The target is Immunity protein 70 from Microbacteriaceae.

Target sequence: MPSFRVGPISYTVGRADFLGSFFDTITVRLEDGSRGSRYPILASFYTAGELSSATAAIARDELRDVVDALSAFLPTDVVWDADDSTRRPPWGDEIAPSILTLADYHVTADGRRLHEVLDTALDASVRVQRPLRIA

Starting nanobody, numbered sequentially: QVKLEESGGGLVQAGGSLRLSCAASGRTSNTLLMGWFRQTPGKERELVAAIIIIVGRTHYADSVKGRFTISRDNAKSTVYLQMNSLKPEDTAVYYCAAFLDGSSYAYWGPGTQVTVSS

This is the structural model for those sequences.
């Protein structure tokens, strides 16, 4: 399933629809349904499946702002599918008590917060000067 | 295809100011970001400042925050770097770059030398 890749380095994510939910949540909750209108670098990364190392630092700024903004929402505000707001996650509606805001709703297959994993991958892209890809 | 041409480099005393310009021509409608990078001999090219075209938001390297300002003139398809309080450590070749939406590729200008004497 999808991972973030920087050259030979791979970061576990999860299912494609899980990753899509994170970006759909940004679009619906922070961008009034218009993808990239507020966070164009992150939107370009998701849509193209890659991001140059030169722009990764700027993507980190956008991600920080996204995390801060999503912290004002409840975990139940997650968007599973931007095209169908009634769609539910396939793994059920149960949310761990330790997840207090929407910013932390998305947890990767190996148990890490998605936004932290993405930030780590973006930092690696900057340090090794290799593109970040969704693979 | 995007063509970038820098101007405004030169020799300046420490504490002085310079303003770099980067004129963009060609197919610029899908430009995601424009920015300035610099390189000294034996070192890798580093990001100095960038502006996200659609939203106008700026980003700066820690080493230049508060001293450098990136700006854009939509009417002229030009991006500027105002460099104030220049230090000898700012000496480098400065490159303008444009990054297009949906690509990891960048277009680069030929570069302009900035030399800050002590």

All structures and binding changes here are computed predictions, not experimental measurements.

## Candidate 1

Binder L33 in CDR1 rests against target T55 and I58, while Y105 in CDR3 has no lasting contact. What follows from L33->V and Y105->F?

Predicted affinity increases, and this becomes the baseline. V33 keeps both partners, F105 still has none, and binder L47 leaves target I58. These contacts neither explain the gain nor single out a mutation.

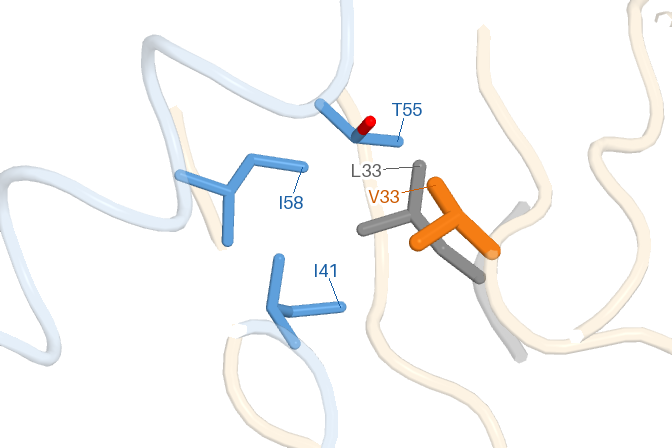
L33->V, with the old side chain gray, the new one orange, and target I41, T55 and I58 blue. These views use one predicted model apiece and draw its polar contacts as dashes; only those that persist from model to model count as bonds in the text.

## Candidate 2

Binder L32 touches target P40 and I41. In CDR3, S103 grazes target E50, while S104 hydrogen-bonds to E50 through its backbone and touches target S52 and P131. How do L32->F, S103->G and S104->N fare?

The candidate scores far below the baseline. G103 gains backbone bonds to target S52 and T55, but F32 loses I41 and N104 only brushes E50 and S52. Either loop could be responsible.

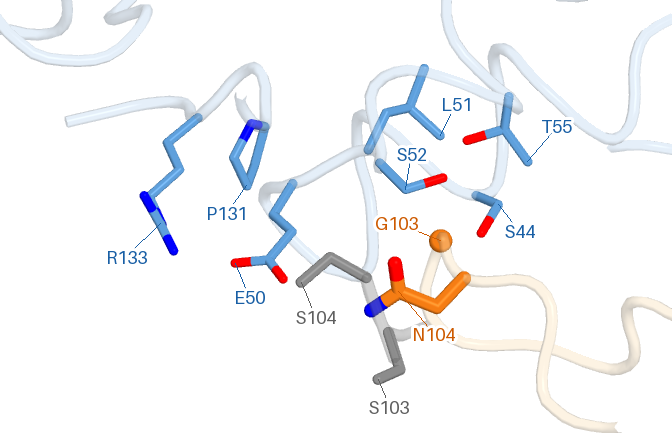
S104->N and S103->G near target E50, S52, T55 and P131.

## Candidate 3

Binder L32 and CDR2 residues I52 and I54 all touch target P40. The first two also meet target I41, and I52 reaches I58. What do L32->V, I52->L and I54->N do?

Predicted affinity hardly moves, so the baseline stays. V32 and L52 lose I41, L52 adds target E62, and N54 disengages. Binder V33 picks up I41, which may partly compensate.

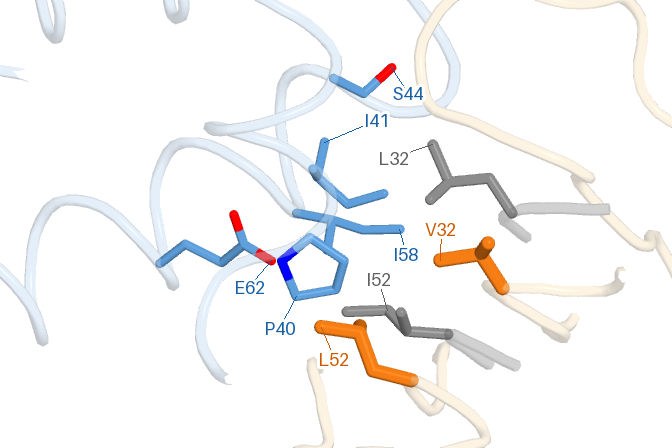
I52->L and L32->V near target P40, I41, I58 and E62.

## Candidate 4

What if L32->V comes alone, shortening the binder side chain that meets target P40 and I41?

It scores level with the baseline and is not kept. V32 holds only P40, and its neighbor V33 again picks up I41. This hydrophobic patch seems able to rearrange around a smaller residue.

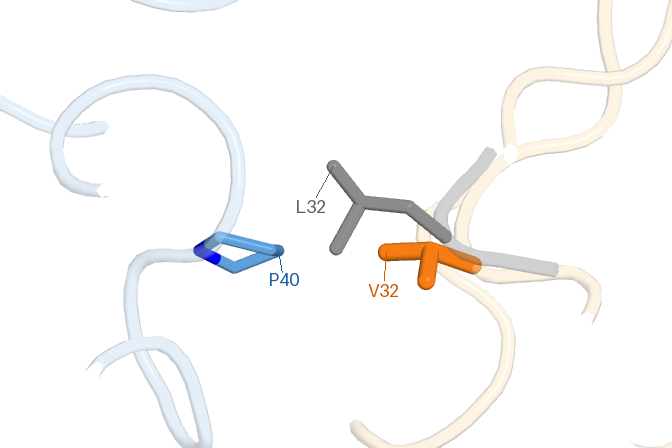
L32->V beside target P40, with the old binder superimposed on the new pose.

## Candidate 5

Binder S103 only skims target E50. How does S103->V compare?

The modelled interaction is about as strong as before, and the baseline stands. V103 settles against E50 and binder G102 gains backbone bonds to target S52 and T55, but binder D101 loses its bond to target S44. Gains and losses may cancel.

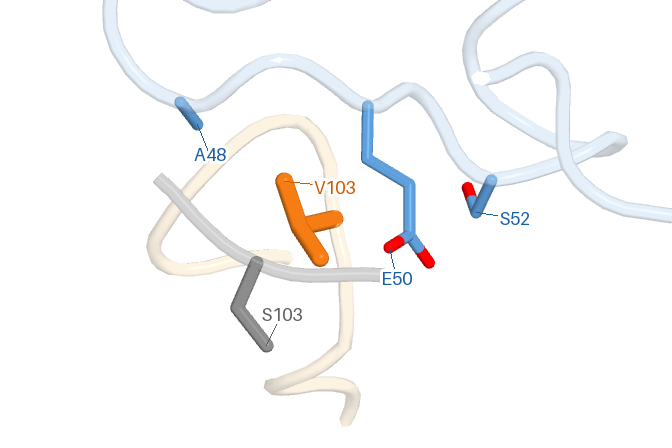
S103->V near target A48, E50 and S52.

## Candidate 6

Binder R57 in CDR2 hydrogen-bonds to the backbone of target R38 and forms a salt bridge with E62. Binder L32 lies on target P40 and I41. What comes of L32->I with R57->K?

This is expected to be a much weaker binder and is dropped. I32 keeps both contacts, while K57 pairs with target D65 and sits near the positive R38. Repulsion and the lost hydrogen bond may hurt, but the two mutations are not separated here.

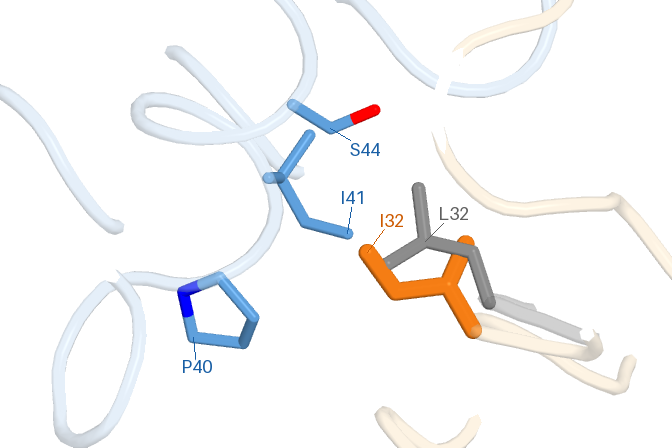
L32->I near target P40, I41 and S44.

## Candidate 7

What happens when L32->W puts a large aromatic group where the binder meets target P40 and I41?

Predicted affinity decreases sharply, so leucine stays. The binder cannot be placed reliably, leaving no contacts to interpret. Tryptophan may simply be too bulky.

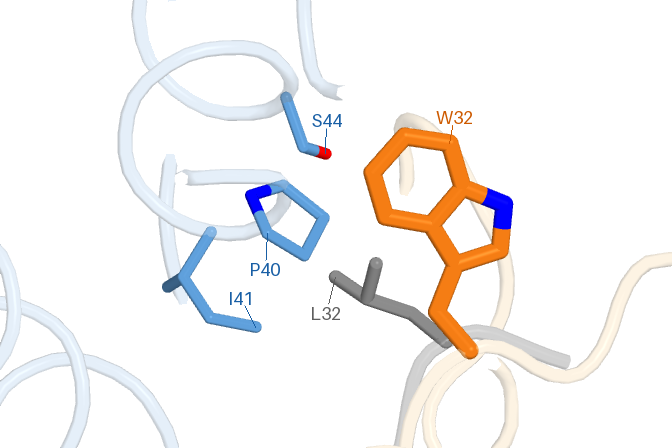
L32->W superimposed on the earlier design's pose, near target P40, I41 and S44.

## Candidate 8

Binder I54 touches target P40, binder D101 hydrogen-bonds to target S44, and binder S103 grazes target E50. Where do I54->A, D101->E and S103->P leave the design?

It comes out behind in the prediction and is set aside. None of the new residues holds a steady contact, and binder G102 loses its backbone bond to S44. Reduced CDR2 packing and a reshaped CDR3 are both plausible causes.

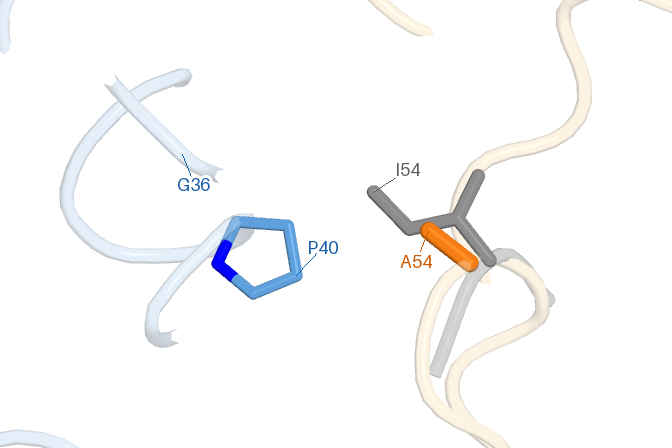
I54->A near target G36 and P40.

## Candidate 9

Binder I52 nestles among target P40, I41 and I58. What does I52->L do alone?

The modelled interaction gets much weaker, and isoleucine is retained. L52 reaches the same three residues, but binder L32 loses P40. Moving the side chain's branch may disturb nearby packing, though context evidently matters, since candidate 3 tolerates this mutation alongside two smaller neighbors.

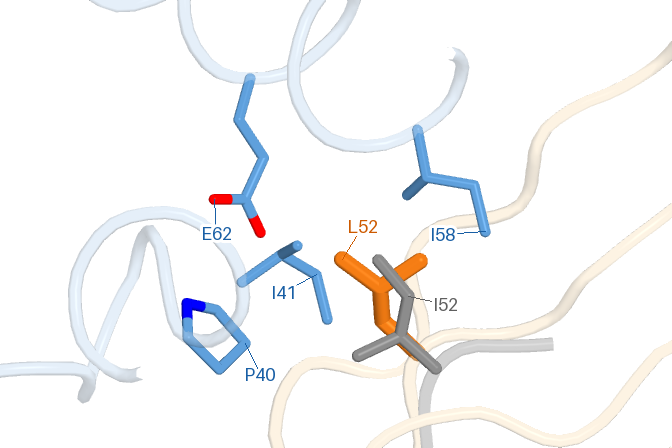
I52->L among target P40, I41, I58 and E62.

## Candidate 10

Binder I54 and V55 lean on target P40, and binder S103 brushes target E50. What is the effect of I54->L, V55->T and S103->V?

The candidate scores above the baseline and replaces it. L54 adds target S37, binder T55 adds target R38, and V103 lies against E50. Binder R57 loses its bond to R38 and switches its salt bridge from target E62 to D65. Since S103->V alone is neutral, broader CDR2 coverage of the target loop is a likely contributor.

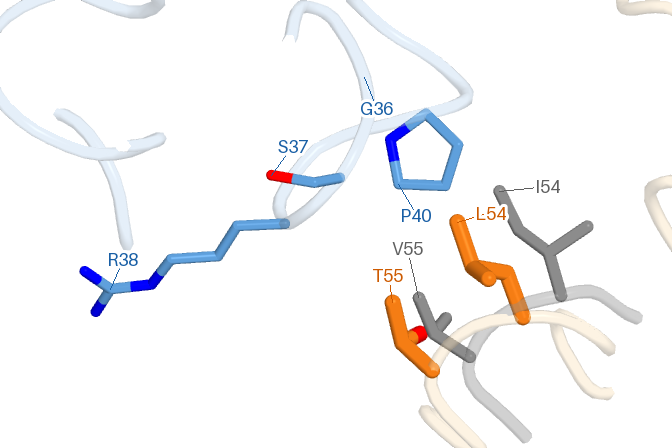
V55->T and I54->L near target S37, R38 and P40.

## Candidate 11

Binder I52 now contacts target I41, I58 and E62. How does I52->L fare in this setting?

Predicted affinity decreases, and the mutation is discarded. L52 trades E62 for target P40, which binder L54 loses. Leucine again appears to displace a neighbor from that proline.

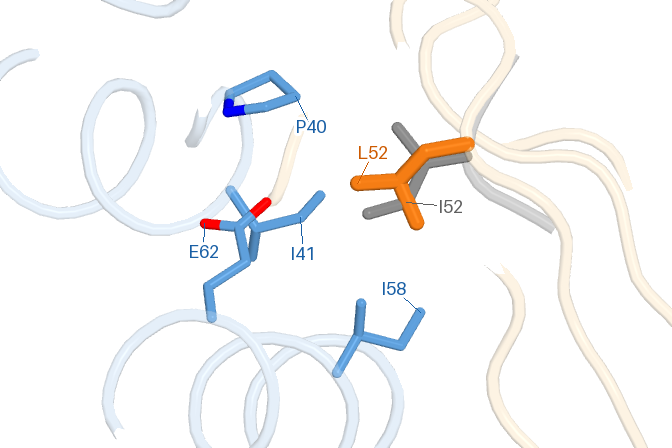
I52->L beside target P40, I41, I58 and E62.

## Candidate 12

Binder L32 still spans target P40 and I41. What does L32->I do by itself?

It comes out far behind in the prediction, leaving the baseline unchanged. I32 keeps only I41, and binder V103 loses target E50. Branching near the backbone cannot be the whole reason, because valine shares it and is tolerated in an earlier baseline. The difference may be that valine keeps P40.

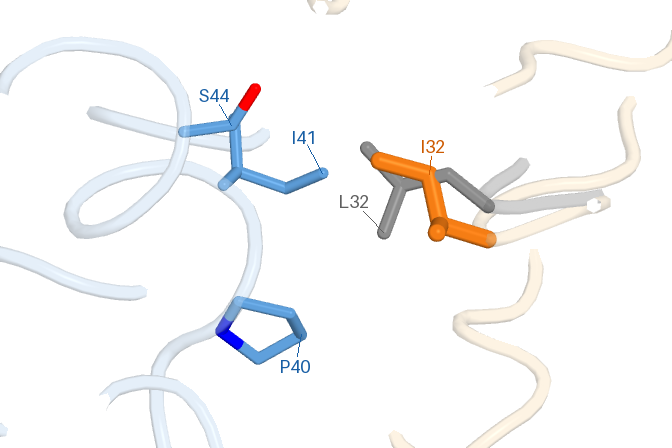
L32->I beside target P40, I41 and S44.

## Candidate 13

Binder D101 now only grazes target S44 and T55, while the backbone of G102 bonds to target S44, S52 and T55. What results from D101->S with G102->L?

A much weaker binder is expected, and neither mutation is kept. Both new residues skim S44, L102 also brushes target A48, and the glycine's hydrogen bonds are gone. The loop probably no longer seats as before.

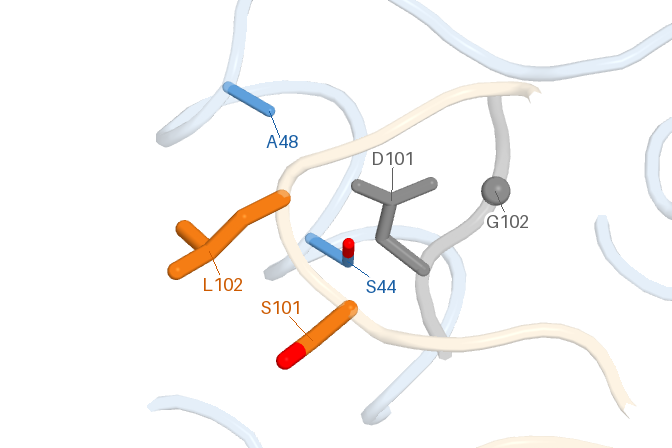
G102->L and D101->S near target S44 and A48, with the old binder superimposed on the new pose.

## Candidate 14

What about G102->L alone, replacing the binder glycine bonded to target S44, S52 and T55?

It scores below the baseline, so glycine remains. L102 touches target I41, S44, L51 and T55 and still bonds to S52, but the S44 and T55 bonds disappear, and binder L32 loses target P40. The added packing apparently fails to repay those losses.

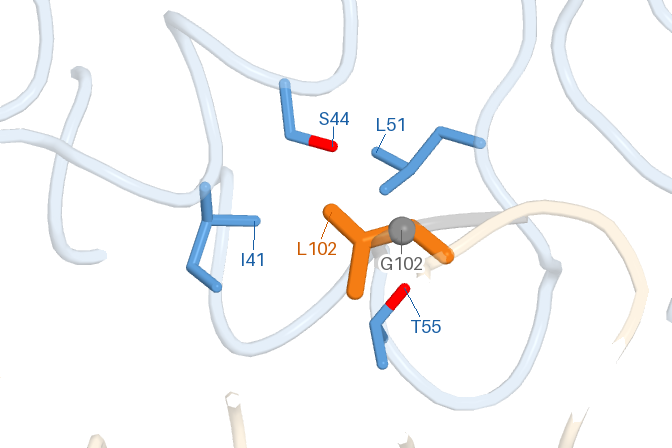
G102->L among target I41, S44, L51 and T55.

## Candidate 15

Binder F99 in CDR3 lies against target helix residues A54 and T55. What does F99->N bring?

The modelled interaction gets stronger, making this the baseline. N99 hydrogen-bonds to target T55, binder framework residue L47 gains target A54 and I58, and binder V103 adds a backbone bond to target S52. The small amide may suit the threonine's hydroxyl while letting the framework settle against the helix.

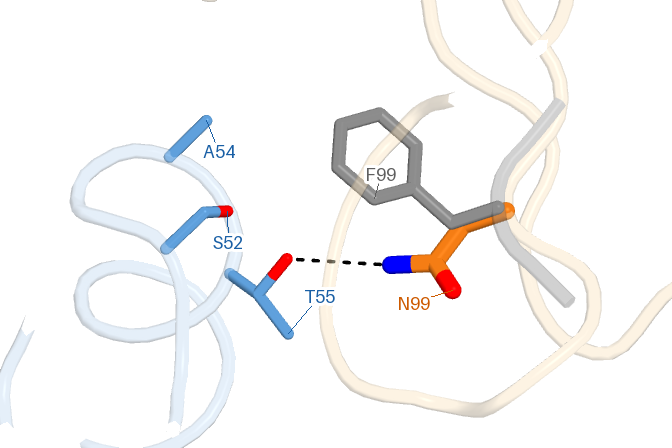
F99->N near target S52, A54 and T55.

## Candidate 16

Binder S29 in CDR1 has no steady partner, binder T55 touches target R38 and P40, and binder V103 meets target E50 while its backbone bonds to target S52 and T55. How do S29->F, T55->I and V103->S compare?

Predicted affinity decreases, and the baseline holds. F29 finds no partner, I55 loses R38, and S103 keeps the backbone bonds while exchanging E50 packing for a hydrogen bond. Binder I52 shifts to P40 from target I41, I58 and E62. Lost packing may outweigh the polar gains, though no single mutation can be blamed.

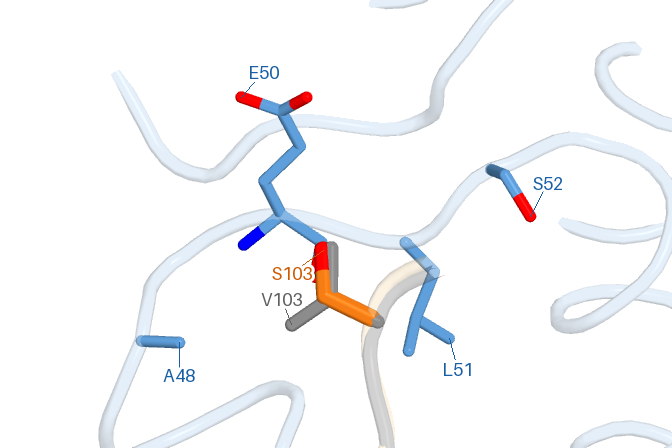
V103->S near target E50, L51 and S52.

## What the predictions favor

Candidate 15 is the best overall and is expected to be a much stronger binder than the start. It carries L33->V, I54->L, V55->T, F99->N, S103->V and Y105->F.

Final sequence: QVKLEESGGGLVQAGGSLRLSCAASGRTSNTLVMGWFRQTPGKERELVAAIIILTGRTHYADSVKGRFTISRDNAKSTVYLQMNSLKPEDTAVYYCAANLDGVSFAYWGPGTQVTVSS

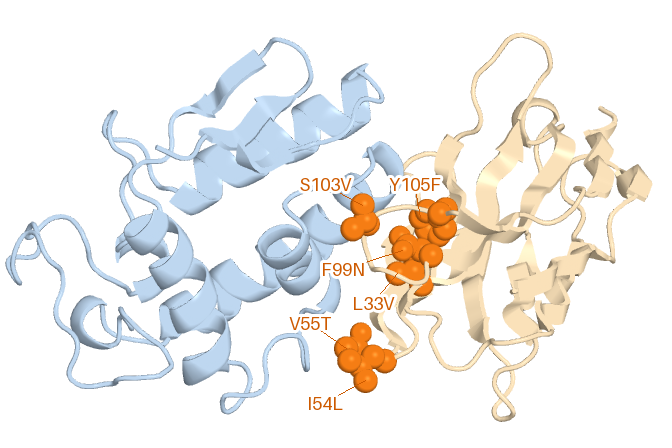
The final complex, with the target pale blue, the binder pale orange, and side chains changed from the start as orange spheres.

The predictions favor hydrophobic cover of target A54 and I58, supplied here by binder F37, L47, A50, I52 and F105. In CDR2, they favor isoleucine at 52 and the pairing of L54 and T55 along target S37, R38 and P40. Binder R57 and H59 provide polar partners for the acidic target D65 and D61.

In CDR3, they favor a small hydrogen-bonding asparagine at 99, glycine at 102, and a backbone able to bond with target S52 and T55. Position 103 accepts serine or valine, and CDR1 position 32 accepts leucine or valine.

They disfavor isoleucine or tryptophan at binder position 32, and leucine alone at 52 or 102. Phenylalanine at 32 and lysine at 57 are suspect, but appear only in combinations. Around target P40, exact shape seems to matter: even exchanging leucine and isoleucine can greatly lower predicted affinity.